Designing a nanobody against a Lactococcus DUF4649 family protein

A methionine, with its long, flexible, greasy side chain, sits on a strand of the target, a DUF4649 family protein from Lactococcus. The sequence used here may be just one domain of that protein.

Target sequence: MMKLIGKLQNGMTFTEEFDGVNDFLALQQSDYNAIADEIEVVEVKIADEVLDFKGNMGQLYYELMK

Starting nanobody: QVQLVESGGGLVQAGGSLRLSCVVSGSPFFILVMGWYRQAPGKQRELVAAINNVDSTRYVDSVKGRFTISKDNAKKTVYLQMNSLKPEDTADYFCNLGSVRRGGPDVWGQGTQVTVSS

This is the structural model for those sequences.
């Protein structure tokens, strides 16, 4: 279970949930449905534990691909 | 594709109320954040209120306690209840679908004019 909270420039947040990290990675490899790279990551939880991460969705993708 | 149609604007006396509606048509897959913005003549468009996919809301300070944003997921409609209207609220009001997806453009409605007379 992976849960992430993103933030738009107007300050509003949204929540996305995935069965796991691989489902997030597969989404981000898509052309249209990927969360836009520049969106700020507010929080990421993997298996109910908060990941220590700061950055945007593109940087999160890179970090999790390692 | 996704279209937004606003309605409910008009002329109202100060102290009055209006309810704006924004009907979303097309693919619902991209609906994570919705907002109302306004633009008065000669001013920049400003955020008024926003609501996200978990019903969290945000308001500009000048409308807190007077305006309420809400949604009806079944009707794909976002509302702005405007109470205790002031002449300063006079503007063109726009509904917005926030750009979250790489392929999903920032979507705006045509606008609905609200005029508050003194």
């Amino acid at each position: 279970m992976m849960k992430l909270i993103g933030k738009l420039q107007n300050g509003m947040t949204f929540t996305e949930e995935f069965d796991g990290v691989n489902d997030f990675l597969a989404l981000q490899q898509s052309d249209y449905n990927a969360i836009a790279d520049e969106i700020e990551v507010v929080e990421v939880k993997i298996a109910d534990e908060v990941l220590d991460f700061k950055g945007n969705m593109g940087q999160l993708y890179y970090e999790l691909m390692k | 594709q996704v279209q937004l149609v606003e309605s409910g604007g008009g002329l109202v006396q100060a102290g009055g109320s209006l309810r704006l509606s924004c009907v979303v048509s097309g693919s619902p897959f991209f609906i994570l954040v919705m907002g109302w913005y306004r633009q008065a003549p000669g001013k920049q468009r400003e955020l008024v209120a926003a609501i996200n996919n978990v019903d969290s809301t945000r308001y500009v300070d000048s409308v807190k306690g007077r305006f309420t944003i809400s949604k009806d997921n079944a009707k794909k409609t976002v509302y702005l209840q405007m109470n205790s209207l002031k002449p300063e609220d006079t503007a063109d009001y726009f509904c917005n679908l926030g750009s979250v997806r790489r392929g999903g453009p920032d979507v705006w409605g045509q606008g609905t004019q609200v005029t508050v007379s003194s």

That methionine is M12, and the site around it includes the target's strand residues from L8 to E16 and a helix-and-loop stretch from L27 to I39. The binder is a 118-residue nanobody with three binding loops, CDR1 to CDR3, numbered sequentially rather than by an antibody scheme. Every structure, gain, loss and tie below is computed, not measured. All mutations are in the binder, and each variant is built on and compared with the baseline, the best design so far.

What happens when the starting design takes R58L in CDR2 and G98A in CDR3?

Result: Predicted affinity is higher, and both mutations enter the baseline. The start has no reliable docked position, but now L58 rests against target G11 and M12, while A98 grazes target L8. Leucine plausibly suits this nonpolar patch better than charged arginine, though either mutation could be responsible.

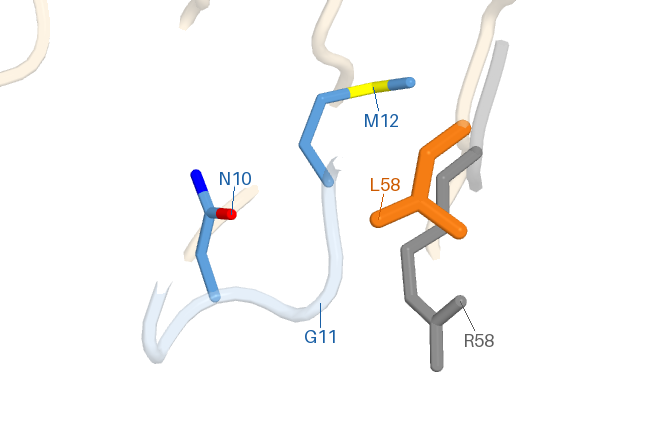
R58L beside target N10, G11 and M12, with the old side chain gray, the new one orange and target residues blue. Only one of the repeated predictions is pictured each time, with dashes for its possible hydrogen bonds; the text counts only contacts that most of the models share.

How does N52D in CDR2 fare together with G103S in CDR3?

Result: Predicted affinity falls sharply, and the model cannot place the binder with confidence. In the baseline, N52 lies against target M12 and T13 and hydrogen bonds to the T13 backbone, while G103 shares a backbone hydrogen bond with target Y32. Aspartate lacks asparagine's side-chain donor, and serine restricts the backbone more than glycine, so either could disturb these bonds.

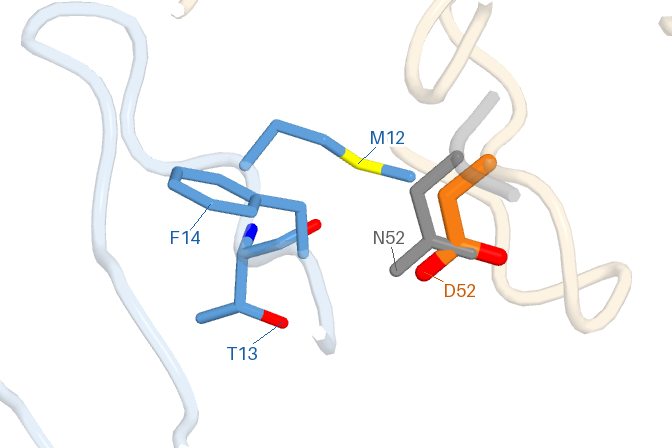
N52D near target M12, T13 and F14.

What do two larger CDR3 residues, A98M and R101W, do?

Result: The variant underperforms in silico, with no dependable pose. R101 normally forms a salt bridge with target E16, leans on target N33 and bonds to its backbone. Tryptophan cannot supply that positive charge, and methionine may crowd the spot where A98 skims target L8.

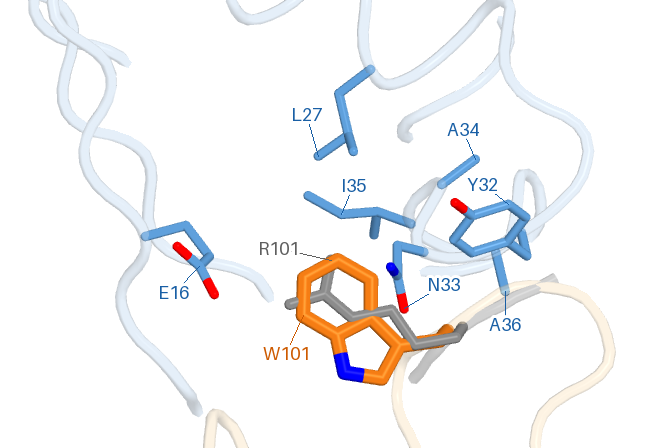
R101W among target E16, Y32, N33 and A34.

And two small polar residues, V33S in CDR1 and R102T in CDR3?

Result: This pair comes out behind in the prediction, and its placement is uncertain. Binder V33 nestles against target L8, M12 and F14, an oily cluster that probably suits serine poorly. R102 bonds to the backbones of target Q28, S30 and A34, packs against A34 and pairs with the charge of D37. Threonine has neither its reach nor its charge.

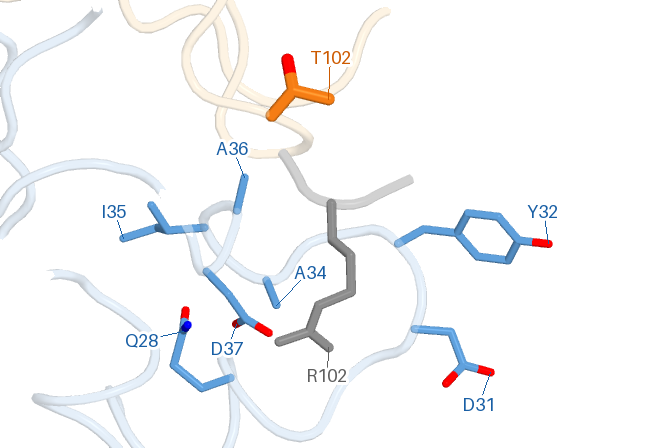
R102T near target Q28, A34 and D37, with the variant laid onto the earlier design's pose.

What follows from V100I and P105S, both in CDR3?

Result: Predicted affinity is about the same, and the baseline stays. Like valine, I100 touches target F14 and I39 and bonds backbone to backbone with A36, but it loses L8. Position 105 makes no lasting contact either way. Binder V33 also leaves target F14, and G103 loses its bond to target Y32, with no evident net cost.

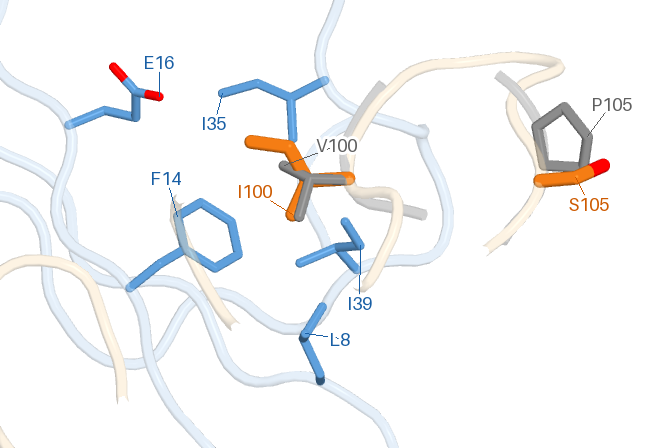
V100I and P105S, with target L8, F14 and I39.

How do L32Y in CDR1 and S56L in CDR2 compare with the baseline?

Result: The prediction is essentially level, so neither is kept. The tyrosine preserves leucine's packing on target F14 and E16 and adds a hydrogen bond to E16, while L56 only brushes target M12 and T13. The new bond may be offset as binder V33 parts from target F14 and V100 from target L8.

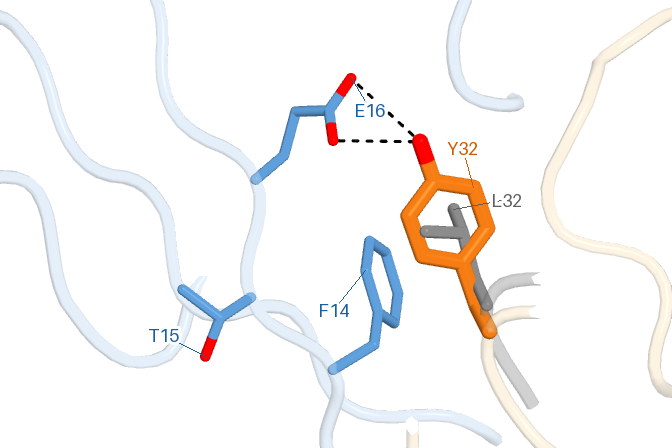
L32Y beside target F14, T15 and E16.

What about a pair of rings in CDR3, V100Y and R102H?

Result: Predicted affinity is lower, and no trustworthy pose emerges. Tyrosine may be too bulky for valine's place among target L8, F14 and I39. Histidine, short and mostly neutral, is probably a poor substitute for arginine opposite target D37.

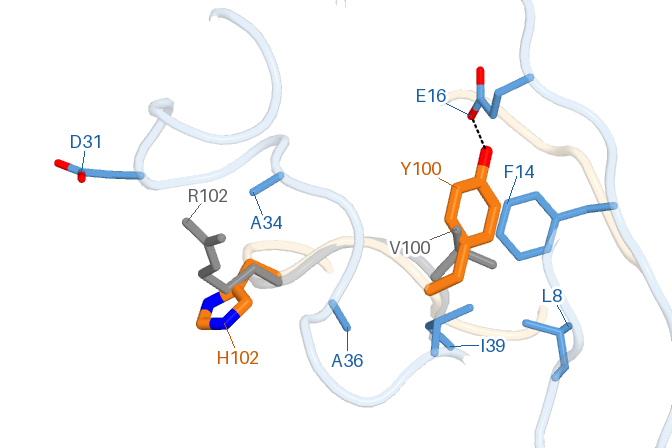
V100Y and R102H with target L8, F14, A34 and I39.

What if CDR2's aspartate moves along one place, through D55G and S56D?

Result: The variant outperforms in silico and becomes the baseline. Position 55 has no steady partner before or after, and D56 lightly touches target M12 and T13, where serine grazed only M12. Such faint contacts do not explain the gain, though glycine might let the loop turn more easily.

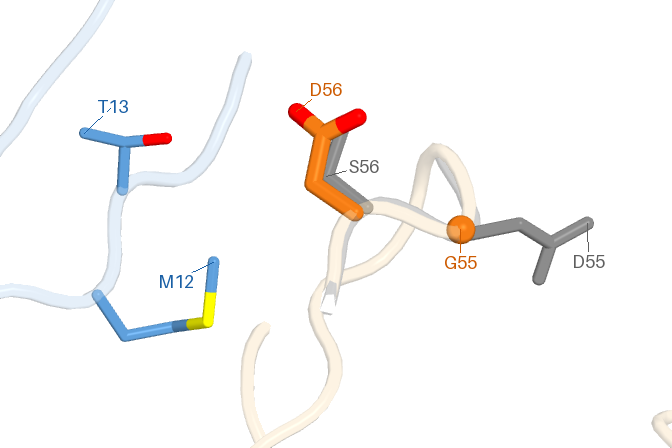
S56D and D55G near target M12 and T13.

How does R102H behave when paired with I51M in CDR2?

Result: Predicted affinity falls. Position 51 just grazes target M12 as either residue. H102 holds on to target A34 and bonds to the D31 backbone, but gives up the bonds to Q28 and S30 and the salt bridge with D37. Those losses are the likelier cause, consistent with the earlier replacements of R102.

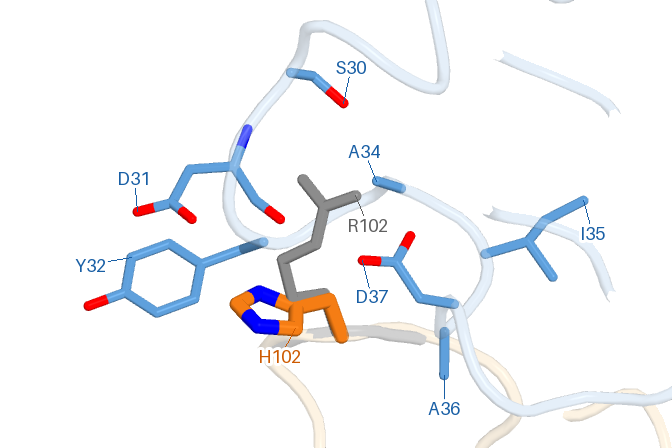
R102H beside target S30, D31, A34 and D37.

What comes of F30D in CDR1 with A50L in CDR2?

Result: The pair comes out ahead in the prediction and joins the baseline. L50 reaches target N10 as well as M12, which alanine already touched, and binder F29 gains contact with target L27. This extra packing may account for the gain. D30 replaces a phenylalanine with no steady partner, but sits near the like charge of target E16, so it is not obviously helpful itself.

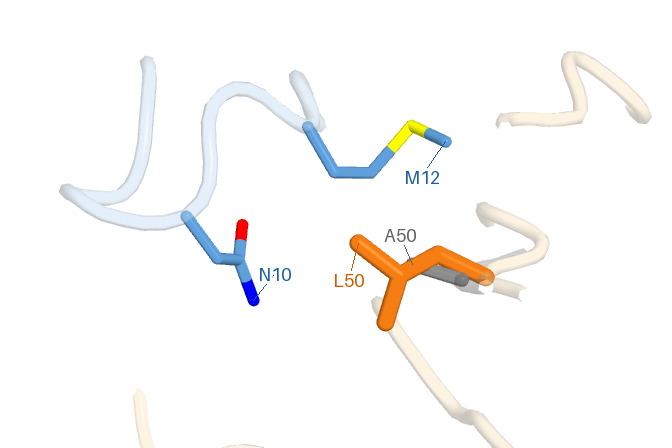
A50L beside target N10 and M12.

What happens if L50A restores the alanine, alongside I31L in CDR1?

Result: Predicted affinity is lower. A50 keeps target M12 but loses N10, and binder F29 slips off target L27. A new hydrogen bond from binder Y37 to target N10 apparently does not compensate. Position 31 has no stable contact in either form, though it could affect loop shape.

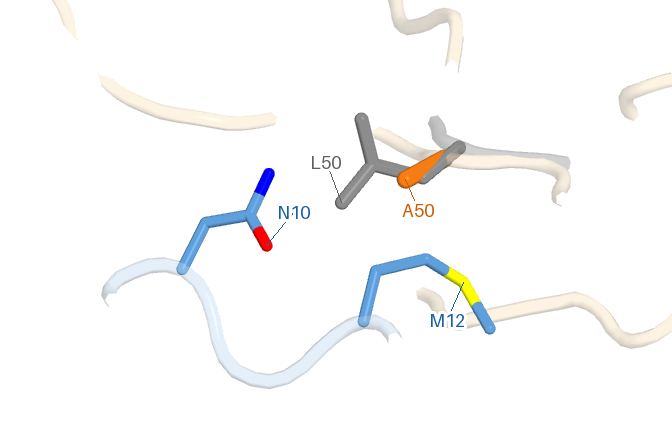
L50A near target N10 and M12.

How does N53L in CDR2 combine with V100I?

Result: The variant falls far behind in the prediction. N53 hydrogen bonds to the backbone of target T15, which leucine's side chain cannot do, and L53 finds no steady partner. I100 keeps valine's contacts and adds target E16. Meanwhile, binder F29 loses target L27 and N33, and binder L32 loses target F14, suggesting that CDR1 is unsettled too.

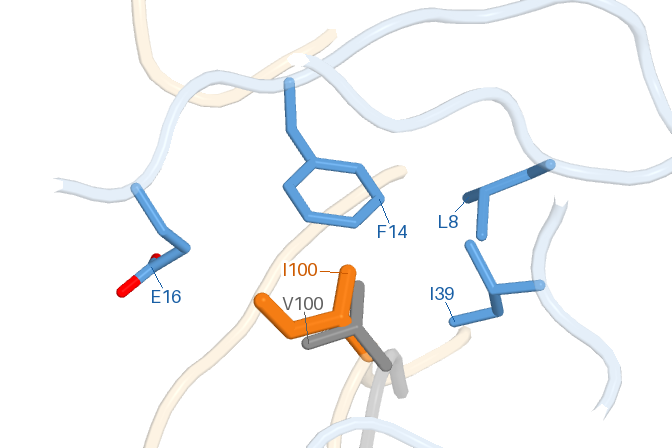
V100I among target L8, F14, E16 and I39.

And V100I together with I31L?

Result: Predicted affinity drops steeply. L31 stays without a steady partner, I100 adds target L8 to valine's contacts, and binder F29 loses target L27. The contacts hardly explain so large a drop. V100I appeared in a neutral variant on an earlier baseline, so its effect may depend on its surroundings.

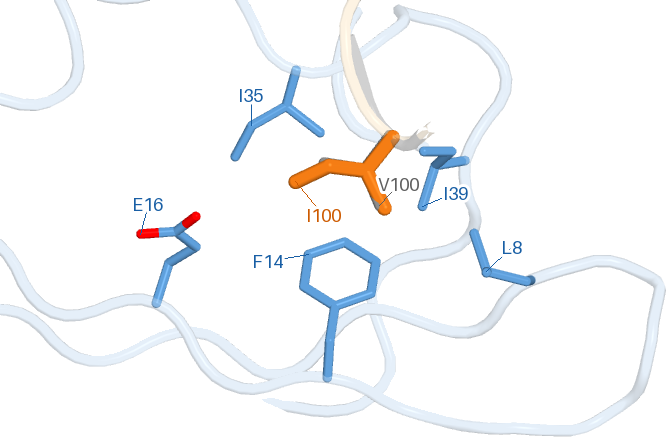
V100I with target L8, F14, I35 and I39.

What do two CDR2 reversions, L50A and D56S, do together?

Result: They underperform by a wide margin in silico. Position 50 again loses target N10, position 56 loses its light touch on target T13, and binder F29 leaves target L27. Both variants with L50A point toward leucine, although neither tests it alone.

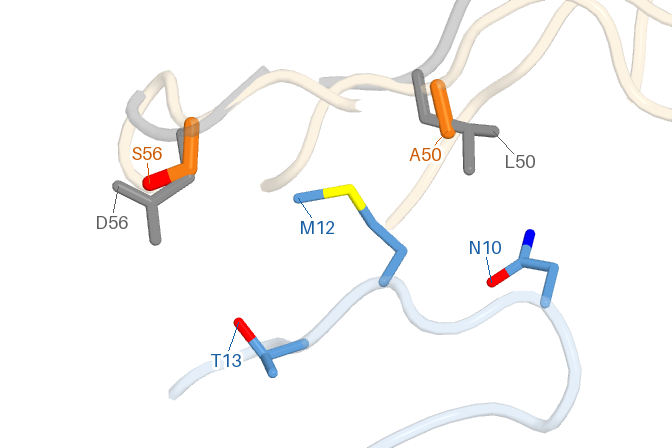
L50A and D56S beside target N10, M12 and T13.

What if D56S comes with F29S in CDR1?

Result: Predicted affinity is much lower. F29 lies against target L27 and N33, whereas serine makes no lasting contact, so losing the ring probably matters. S56 again grazes only target M12. Its presence in both of these large drops hints that D56 contributes more than its contacts show.

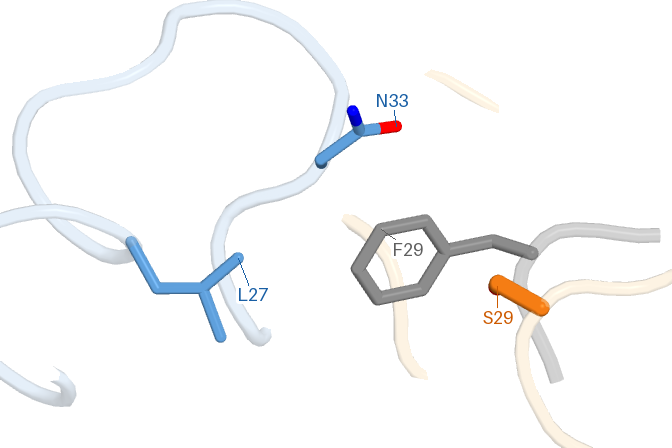
F29S near target L27 and N33.

How do the conservative CDR2 mutations L50I and N53Q fare?

Result: The variant trails the baseline in the prediction. I50 retains target N10 and M12, Q53 keeps the T15 backbone bond and adds F14, and binder D56 settles onto target M12. However, binder N52 loses its packing and a hydrogen bond with target T13, and F29 loses target L27. A changed branch point or longer side chain may shift these other residues.

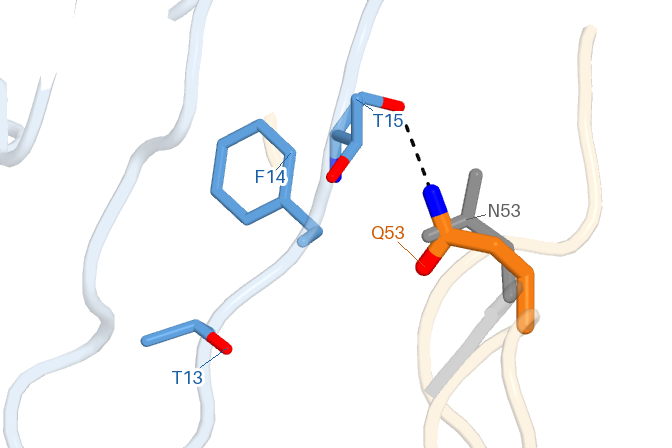
N53Q beside target T13, F14 and T15.

What does F29S do in the company of G103R in CDR3?

Result: Predicted affinity falls. S29 again gives up target L27 and N33. R103 packs against target D31 and Y32 and forms a salt bridge with D31, but loses glycine's backbone bond to Y32. Any benefit from the new charge pair seems too small to cover these losses.

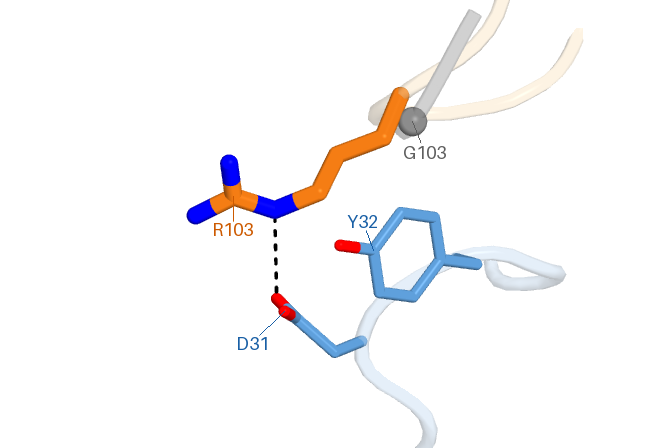
G103R beside target D31 and Y32.

What is the effect of two aspartates in CDR2, N53D and T57D?

Result: The variant underperforms in silico. D53 keeps the bond to the target T15 backbone, adds one to its side chain and touches F14. Position 57 only skims target M12, before and after. The contacts do not explain the decline, but extra negative charge near binder D56, facing an acidic target, might.

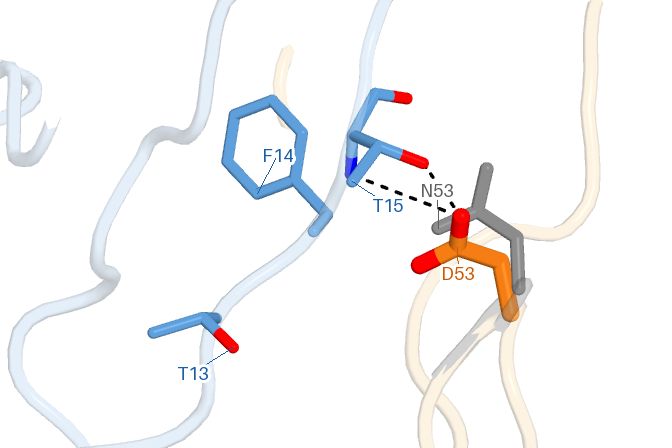
N53D near target T13, F14 and T15.

The best design overall is the baseline carrying F30D, A50L, D55G, S56D, R58L and G98A. Its predicted affinity is far higher than the start's, and its modelled interface is moderately confident.

Final nanobody: QVQLVESGGGLVQAGGSLRLSCVVSGSPFDILVMGWYRQAPGKQRELVALINNVGDTLYVDSVKGRFTISKDNAKKTVYLQMNSLKPEDTADYFCNLASVRRGGPDVWGQGTQVTVSS

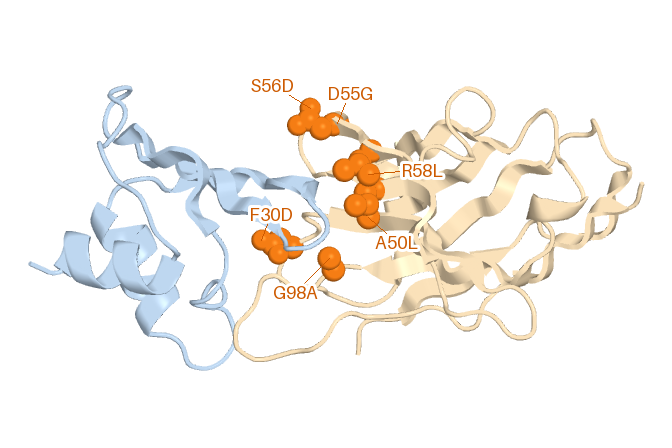
The final complex, with the target pale blue, the binder pale orange and side chains that differ from the start as orange spheres.

So what does this target want from a binder? Because the mutations come in pairs, preferences at single positions remain inferences. Along the target's strand, the predictions favor nonpolar side chains of moderate size: binder V33, L50 and L58 around target M12, and binder L32 and V100 against target F14. They also favor asparagines at binder positions 52 and 53, bonding to the backbones of target T13 and T15, with G55 and D56 nearby.

On the helix-and-loop side, the predictions favor binder F29 against target L27 and N33, and arginines at 101 and 102 opposite target E16 and D37. Backbone bonds from V100, R102 and G103 to target A36, A34 and Y32 complete the modelled interface. The predictions argue against replacing either arginine or G103, shrinking binder positions 29, 33 or 50, enlarging position 100, and putting aspartate at 52 or 53. A new contact is not enough by itself, since several variants gain one and still score no better in the prediction.